The target was a bacterial putative tRNA (cytidine(34)-2'-O)-methyltransferase.

Target sequence: MQTQNNQMLNVVLVYPEIPPNTGNIARTCAASQTPLHLVEPINFDISDRAVKRAGLDYWPYVDLHTHKDLDALAAVSGRWICFSAHGTQHFSEFNYQPNDWLLFGSESSGLPKSVLAAHESVYIPIAHPKVRSLNLSVCVALGLFEAKRQLGLL

Starting binder sequence: QASFDALAELFAALGGGDSYSIPARMMRLYREQIEFVRELIAEAAAEGTEESPEEIEELEAYLADLEEEQRQLREIMESSGDPDDLAFLAEFQ

Modelled complex:
Amino acid sequence: MQTQNNQMLNVVLVYPEIPPNTGNIARTCAASQTPLHLVEPINFDISDRAVKRAGLDYWPYVDLHTHKDLDALAAVSGRWICFSAHGTQHFSEFNYQPNDWLLFGSESSGLPKSVLAAHESVYIPIAHPKVRSLNLSVCVALGLFEAKRQLGLL
Amino acid sequence: QASFDALAELFAALGGGDSYSIPARMMRLYREQIEFVRELIAEAAAEGTEESPEEIEELEAYLADLEEEQRQLREIMESSGDPDDLAFLAEFQ
Repeated sequence: MQTQNNQMLNVVLVYPEIPPNTGNIARTCAASQTPLHLVEPINFDISDRAVKRAGLDYWPYVDLHTHKDLDALAAVSGRWICFSAHGTQHFSEFNYQPNDWLLFGSESSGLPKSVLAAHESVYIPIAHPKVRSLNLSVCVALGLFEAKRQLGLL
Repeated sequence: QASFDALAELFAALGGGDSYSIPARMMRLYREQIEFVRELIAEAAAEGTEESPEEIEELEAYLADLEEEQRQLREIMESSGDPDDLAFLAEFQ
């Protein structure tokens, strides 16, 4: 079947740790017709009750893929755009392109430094010393929305 | 289906003619996700399975984290003094 614009962007969660985040992100990806990729190791099962609960009405619409490691992901992916507090460009000033793959790291550790060093990286600005991090599902929604806005996919 | 459509409409609104700042967009995303998690808690309570108390406890902890993060973001916006953000907050929730 001929695919349409819903495969121009991909969202990747590398080593996700918090089941409700993954479920909420799946919902976001389903609503925006964006494939979702999970890179192992993952310390919870996709059948986890919190993940299933969050995705209950949306699982039929989630285009879900799992990958055993980052090498497996690299074999099938396009350009990697890494979202990280240590990213080198403001996420809204970066020029997204078709077939960009938006990578988000684990809740506790973010993306591996080697991945960040080897690929394009962007940050979502939070300019306050007392805020340590944003919720992963909020970050994914914000980043995906911006990329889709630029590409006219909203 | 209604929740799915509401999220798609939120994405469309954020990308449309309303030019909200990044903090304001985050506030709306947090509100949407907080409301969604509250619905999940209510659904789990209505089901009333032997697993529901543990599920609800986990969801309530997750909800509390979202609420605290949104509260901190509001404080950032208030302290920045940006007039558009202050106007946004005056009408927000």

All structures and effects reported here were computed, not measured, with each outcome resting on an assessment of a predicted interface.

## Mutant 1

The F4L/I76E variant of the binder was predicted to lose much of its affinity. F4 had packed against target A30, A31 and Y58, and I76 against target H128 and V131. The mutant could not be placed reliably on the target, so neither replacement could be singled out. The starting binder remained the working design.

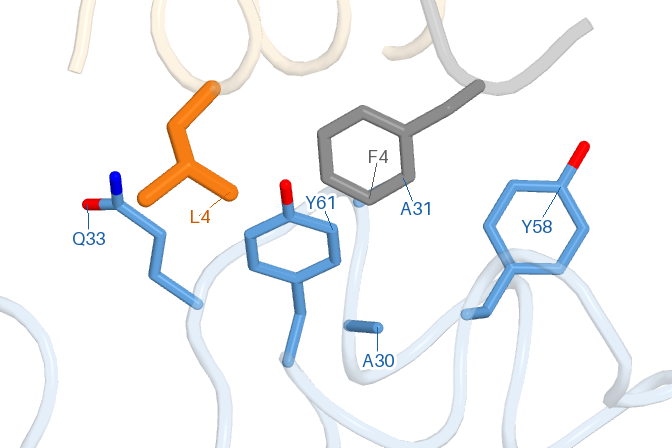
F4L overlaid on the earlier pose near target A30, A31, Y58 and Y61, with the old side chain gray, the new one orange and target residues blue. The close-ups each come from a single predicted structure, whose polar contacts are dashed; a bond that most other predictions lack is treated as absent in the text.

## Mutant 2

Against the working design, F4L/Q33V/I76E likely lost on predicted binding. The binder adopted a different pose, in which L4 had no stable contact and E76 lay against target A127. Q33 had hydrogen-bonded to target S137, which a valine side chain cannot do, and V33 instead met target A141 and F145.

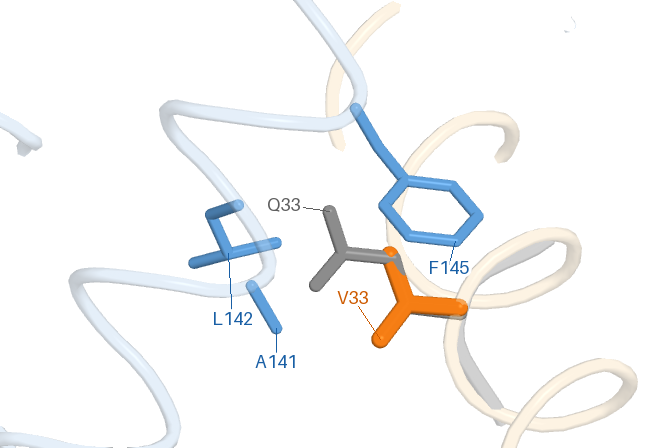
Q33V near target A141, L142 and F145, with the old binder overlaid on the new pose.

## Mutant 3

The A2S/E32D/I76E variant was dropped, as it was predicted to bind far worse. Position 2 stayed out of contact, D32 lost the salt bridge from E32 to target R27, and E76 retained target H128 but not V131. Binder Y30 also let go of target N135. All three I76E mutants had fared poorly, suggesting that charge was unsuitable there, although it was never tested alone.

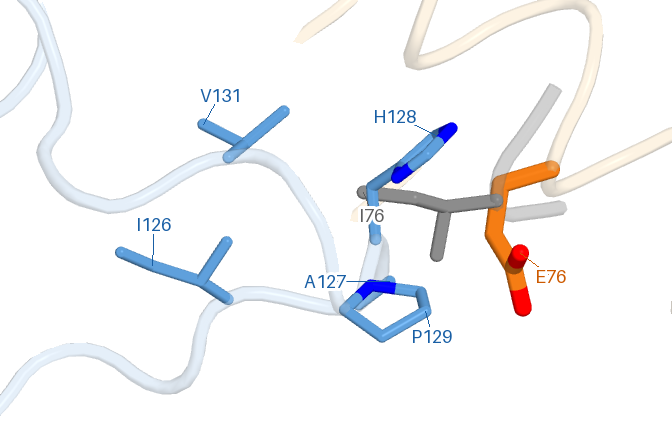
I76E near target A127, H128 and V131.

## Mutant 4

The L14Y/M26Y/L66P mutant looked like a large step backward in the prediction and yielded no dependable complex. L14 had contacted target F145, M26 target L134 and L142, and L66 target N135. Tyrosine may have crowded the site of the flexible methionine, or proline may have disrupted the third helix.

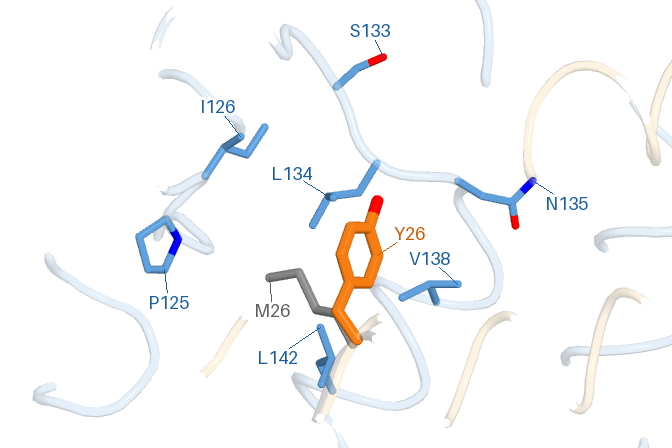
M26Y near target L134, V138 and L142.

## Mutant 5

The G15Y/E32Y variant roughly kept its predicted affinity and was not adopted. Where glycine had only grazed target L154, Y15 packed against target F145, R149 and L154 and hydrogen-bonded to the E146 backbone. Y32 exchanged the salt bridge with target R27 for a hydrogen bond, and binder F4 lost target A30 and A31. Gains and losses may have cancelled.

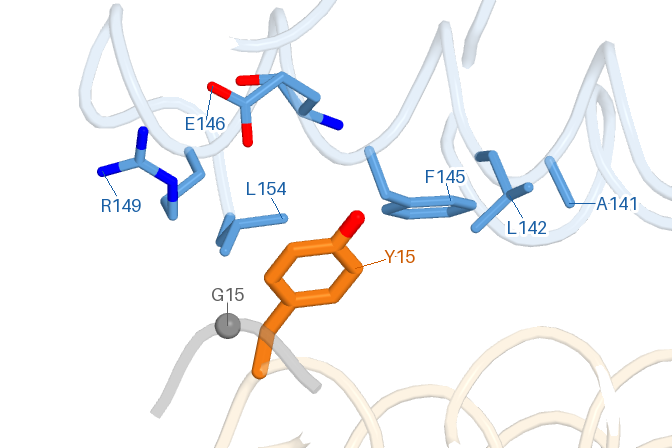
G15Y near target F145, E146, R149 and L154.

## Mutant 6

Against the working design, A12Q/E32D/A45R likely tied on predicted binding and was set aside. Positions 12 and 45 made no lasting target contact before or after. Here D32 preserved the salt bridge with target R27, so the shorter acid could reach it and probably did not alone account for mutant 3.

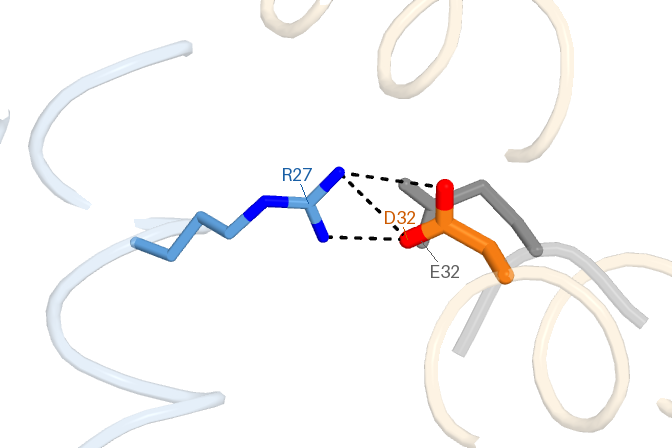
E32D beside target R27.

## Mutant 7

The F4Y/R25V/Q33L variant brought no predicted gain or loss and was not retained. Y4 kept target A31 and Y58 but lost A30. V25 still packed against target L142, shedding both a salt bridge to E146 and a potentially repulsive approach to R149. L33 gave up the hydrogen bond to target S137 and rested against N24. These polar contacts appeared dispensable in this combination.

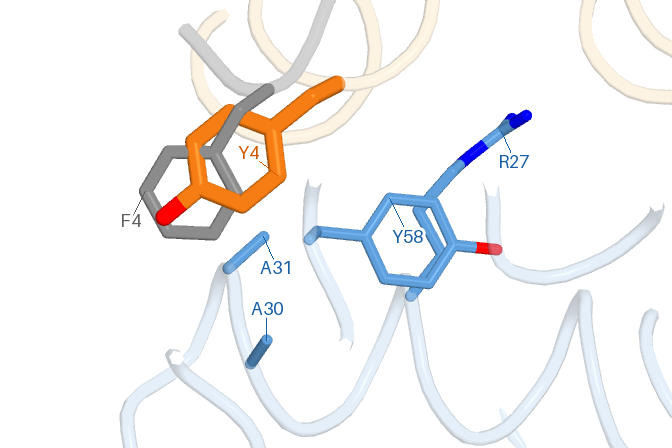
F4Y near target R27, A30, A31 and Y58.

## Mutant 8

The F11W/L66Y mutant looked like an improvement in the prediction and became the working design. F11 had packed against target T28, F145 and L154, whereas W11 spanned target S32, L144, F145, K148 and L154. L66 had lain against target N135, while Y66 hydrogen-bonded to target N21, a bond that binder Y62 relinquished. The larger indole plausibly filled a mostly nonpolar site better, and the new hydroxyl suited an asparagine partner, but their contributions were not separated.

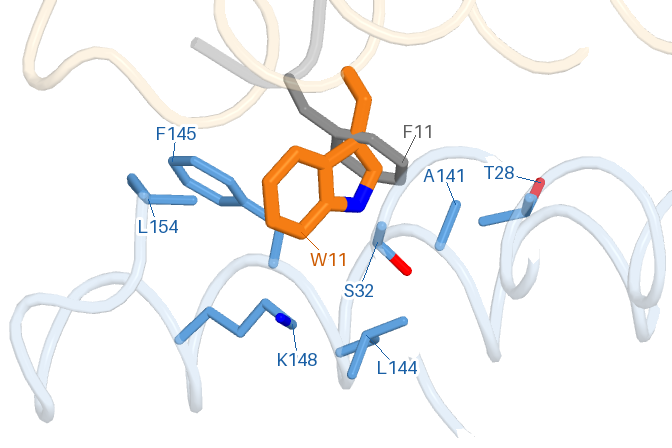
F11W near target S32, L144, F145, K148 and L154.

## Mutant 9

The A8V/L29Y/F36E variant was predicted to suffer a large loss of affinity, with no credible placement on the target. A8 had only brushed target A31. L29 had occupied a hydrophobic patch of target V138, A141 and L142, and F36 had covered target P20, G23, N24, R27 and A54. Crowding the first patch or putting charge into the second could explain the result.

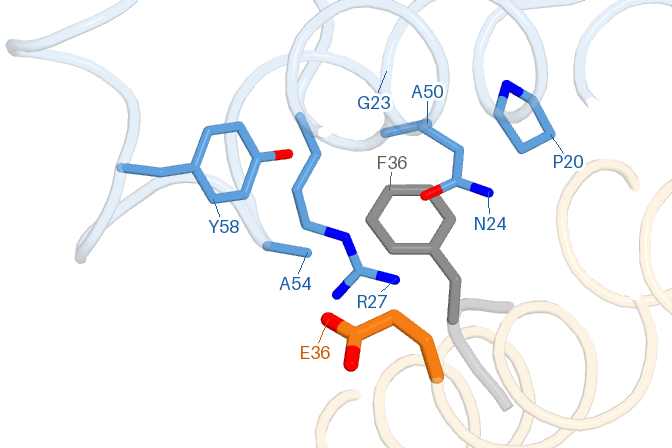
F36E overlaid on the earlier pose near target P20, G23, N24, R27 and A54.

## Mutant 10

Against the working design, I22M/Q33S/E55W likely lost on predicted binding. M22 kept target F91 but traded P125 for L142. Q33 had by then hydrogen-bonded to target N21, N24 and S137, of which the shorter S33 reached only N24. W55 packed against target P19, R49 and A50 but forfeited salt bridges to R49 and R53. The added packing apparently did not repay the polar losses.

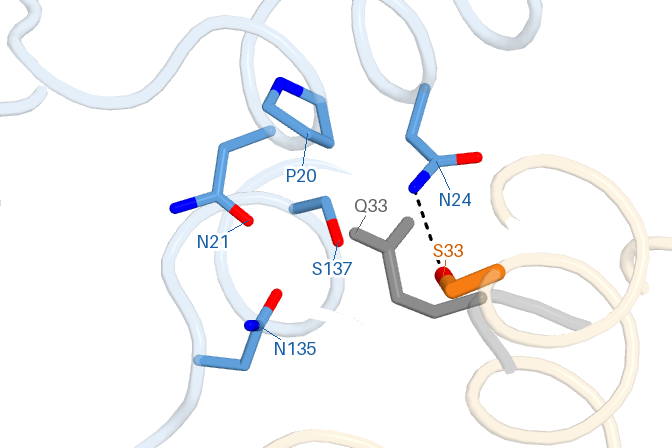
Q33S near target N21, N24 and S137.

## Mutant 11

The L40F/E47D/I76K variant was discarded, being predicted to bind worse. Position 40 shifted from target A50 and A54 to P20 and R53. D47 kept the salt bridge to target R53 but not R49. K76 scarcely reached target A127, whereas isoleucine had packed against A127 and H128, again suggesting that this position preferred a nonpolar residue.

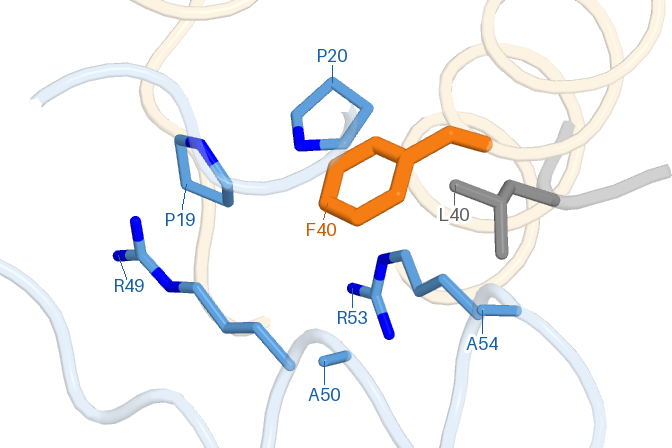
L40F near target P20, A50, R53 and A54.

## Mutant 12

The A12V/L14Y/E39Y mutant looked like a step backward in the prediction. Position 12 remained out of contact, and Y14 packed more fully against target F145 than leucine had. Y39 contacted target L56 but lost the salt bridge from E39 to target R27. That loss, with binder E32 releasing target N24 and F36 releasing P20, may have outweighed the new packing.

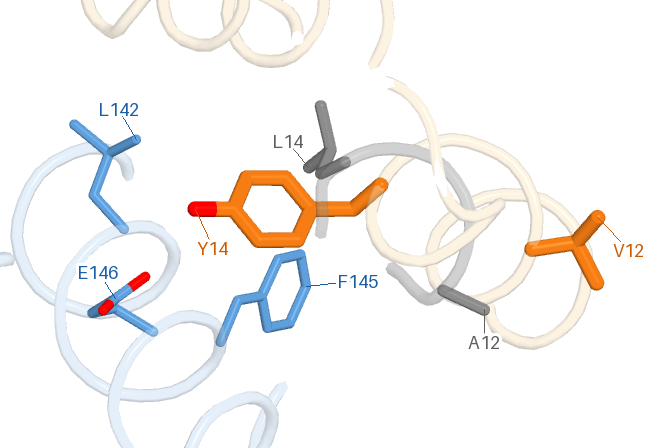
L14Y and A12V near target L142, F145 and E146.

## Mutant 13

The G16M/F36D/Y66H variant was predicted to lose affinity heavily, and its position on the target was unresolved. G16, in a loop, had made no consistent contact, while Y66 had hydrogen-bonded to target N21. As in mutant 9, an acid displaced the broadly packed F36 ring, a likely shared cause despite the nearby positive charge of target R27.

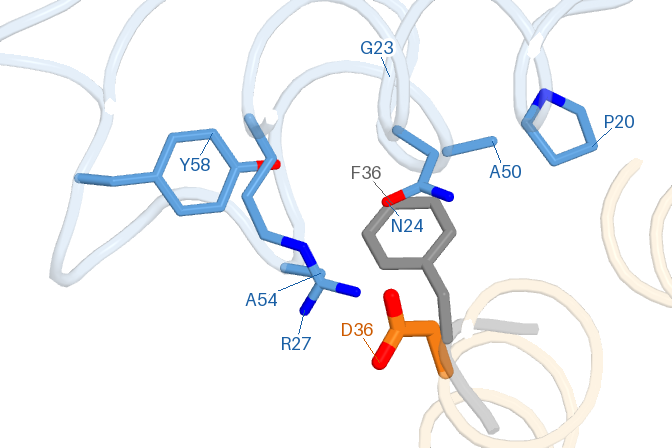
F36D overlaid on the earlier pose near target P20, G23, N24, R27 and A54.

## Mutant 14

Against the working design, F4L/L7M/E32D likely won on predicted binding, and all three replacements were carried forward. L4 preserved the packing against target A30, A31, Y58 and Y61. M7 kept target A31 but lost R27, and D32 maintained the bonds to target N24 and R27. These contacts did not explain the gain. F4L was nevertheless tolerated here, casting further suspicion on I76E in mutants 1 and 2.

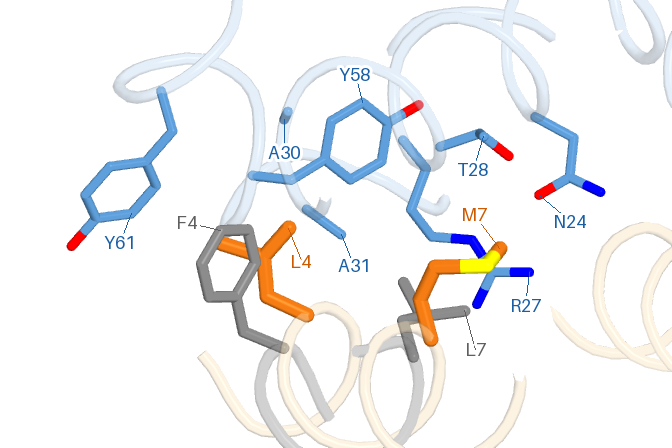
F4L and L7M near target R27, A30, A31, Y58 and Y61.

## Mutant 15

The A8Q/W11F/Y66L variant was dropped, with weaker binding predicted. Q8, unlike alanine, hydrogen-bonded to the target A31 backbone. F11 lost target T28, L144 and K148. L66 kept target N135 but lost the bond to N21, which binder Y62 regained. Reversing both replacements of mutant 8 thus supported their joint value, although A8Q complicated the comparison.

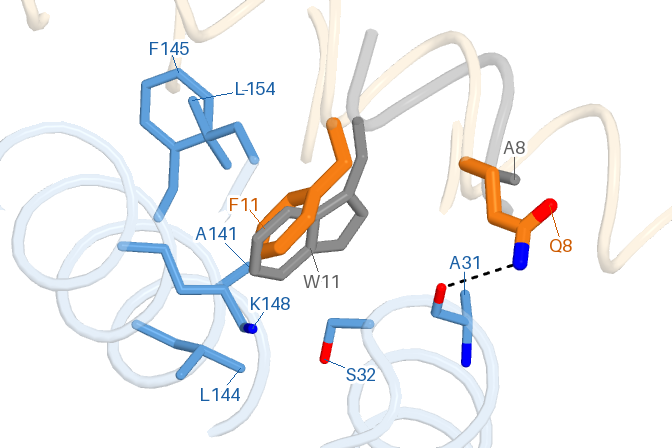
W11F and A8Q near target A31, S32, L144, F145 and K148.

## Final design and target preferences

The best design was mutant 14, which carried F4L, L7M, F11W, E32D and L66Y. It had a confidently modelled interface and was predicted to bind better than the starting binder.

Final sequence: QASLDAMAELWAALGGGDSYSIPARMMRLYRDQIEFVRELIAEAAAEGTEESPEEIEELEAYLADYEEEQRQLREIMESSGDPDDLAFLAEFQ

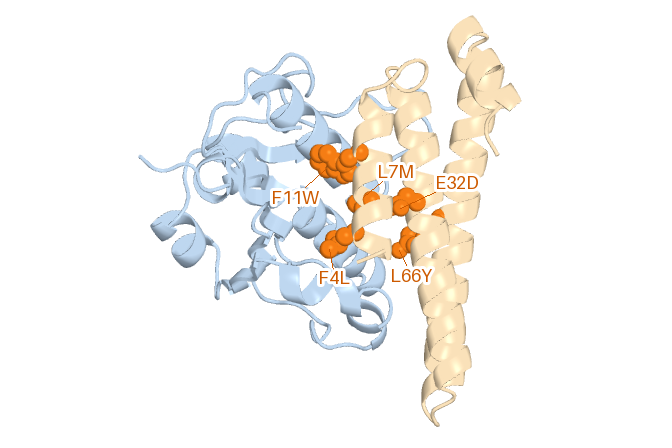
The final complex, with the target pale blue, the binder pale orange and side chains differing from the start as orange spheres.

The predictions favored hydrophobic side chains at binder positions 4 and 7 against target A31, and tryptophan at 11 beside target L144 and F145. They also favored keeping M26 and L29 on target V138 and L142, the F36 ring over target P20 and G23, and a nonpolar residue at 76 near target H128.

Polar target residues were best met by matching partners: Y30 for N135, Y66 for N21, and Q33 for N21, N24 and S137. The favored designs placed an acid at binder position 32 for target R27 and glutamates at 47 and 55 for the R49/R53 patch.

The predictions argued against acids at 36, charge at 76, tyrosine at 26 or 29, and proline at 66, and extra aromatic packing brought no gain when salt bridges were sacrificed. Because every mutant combined replacements, these preferences remained inferences.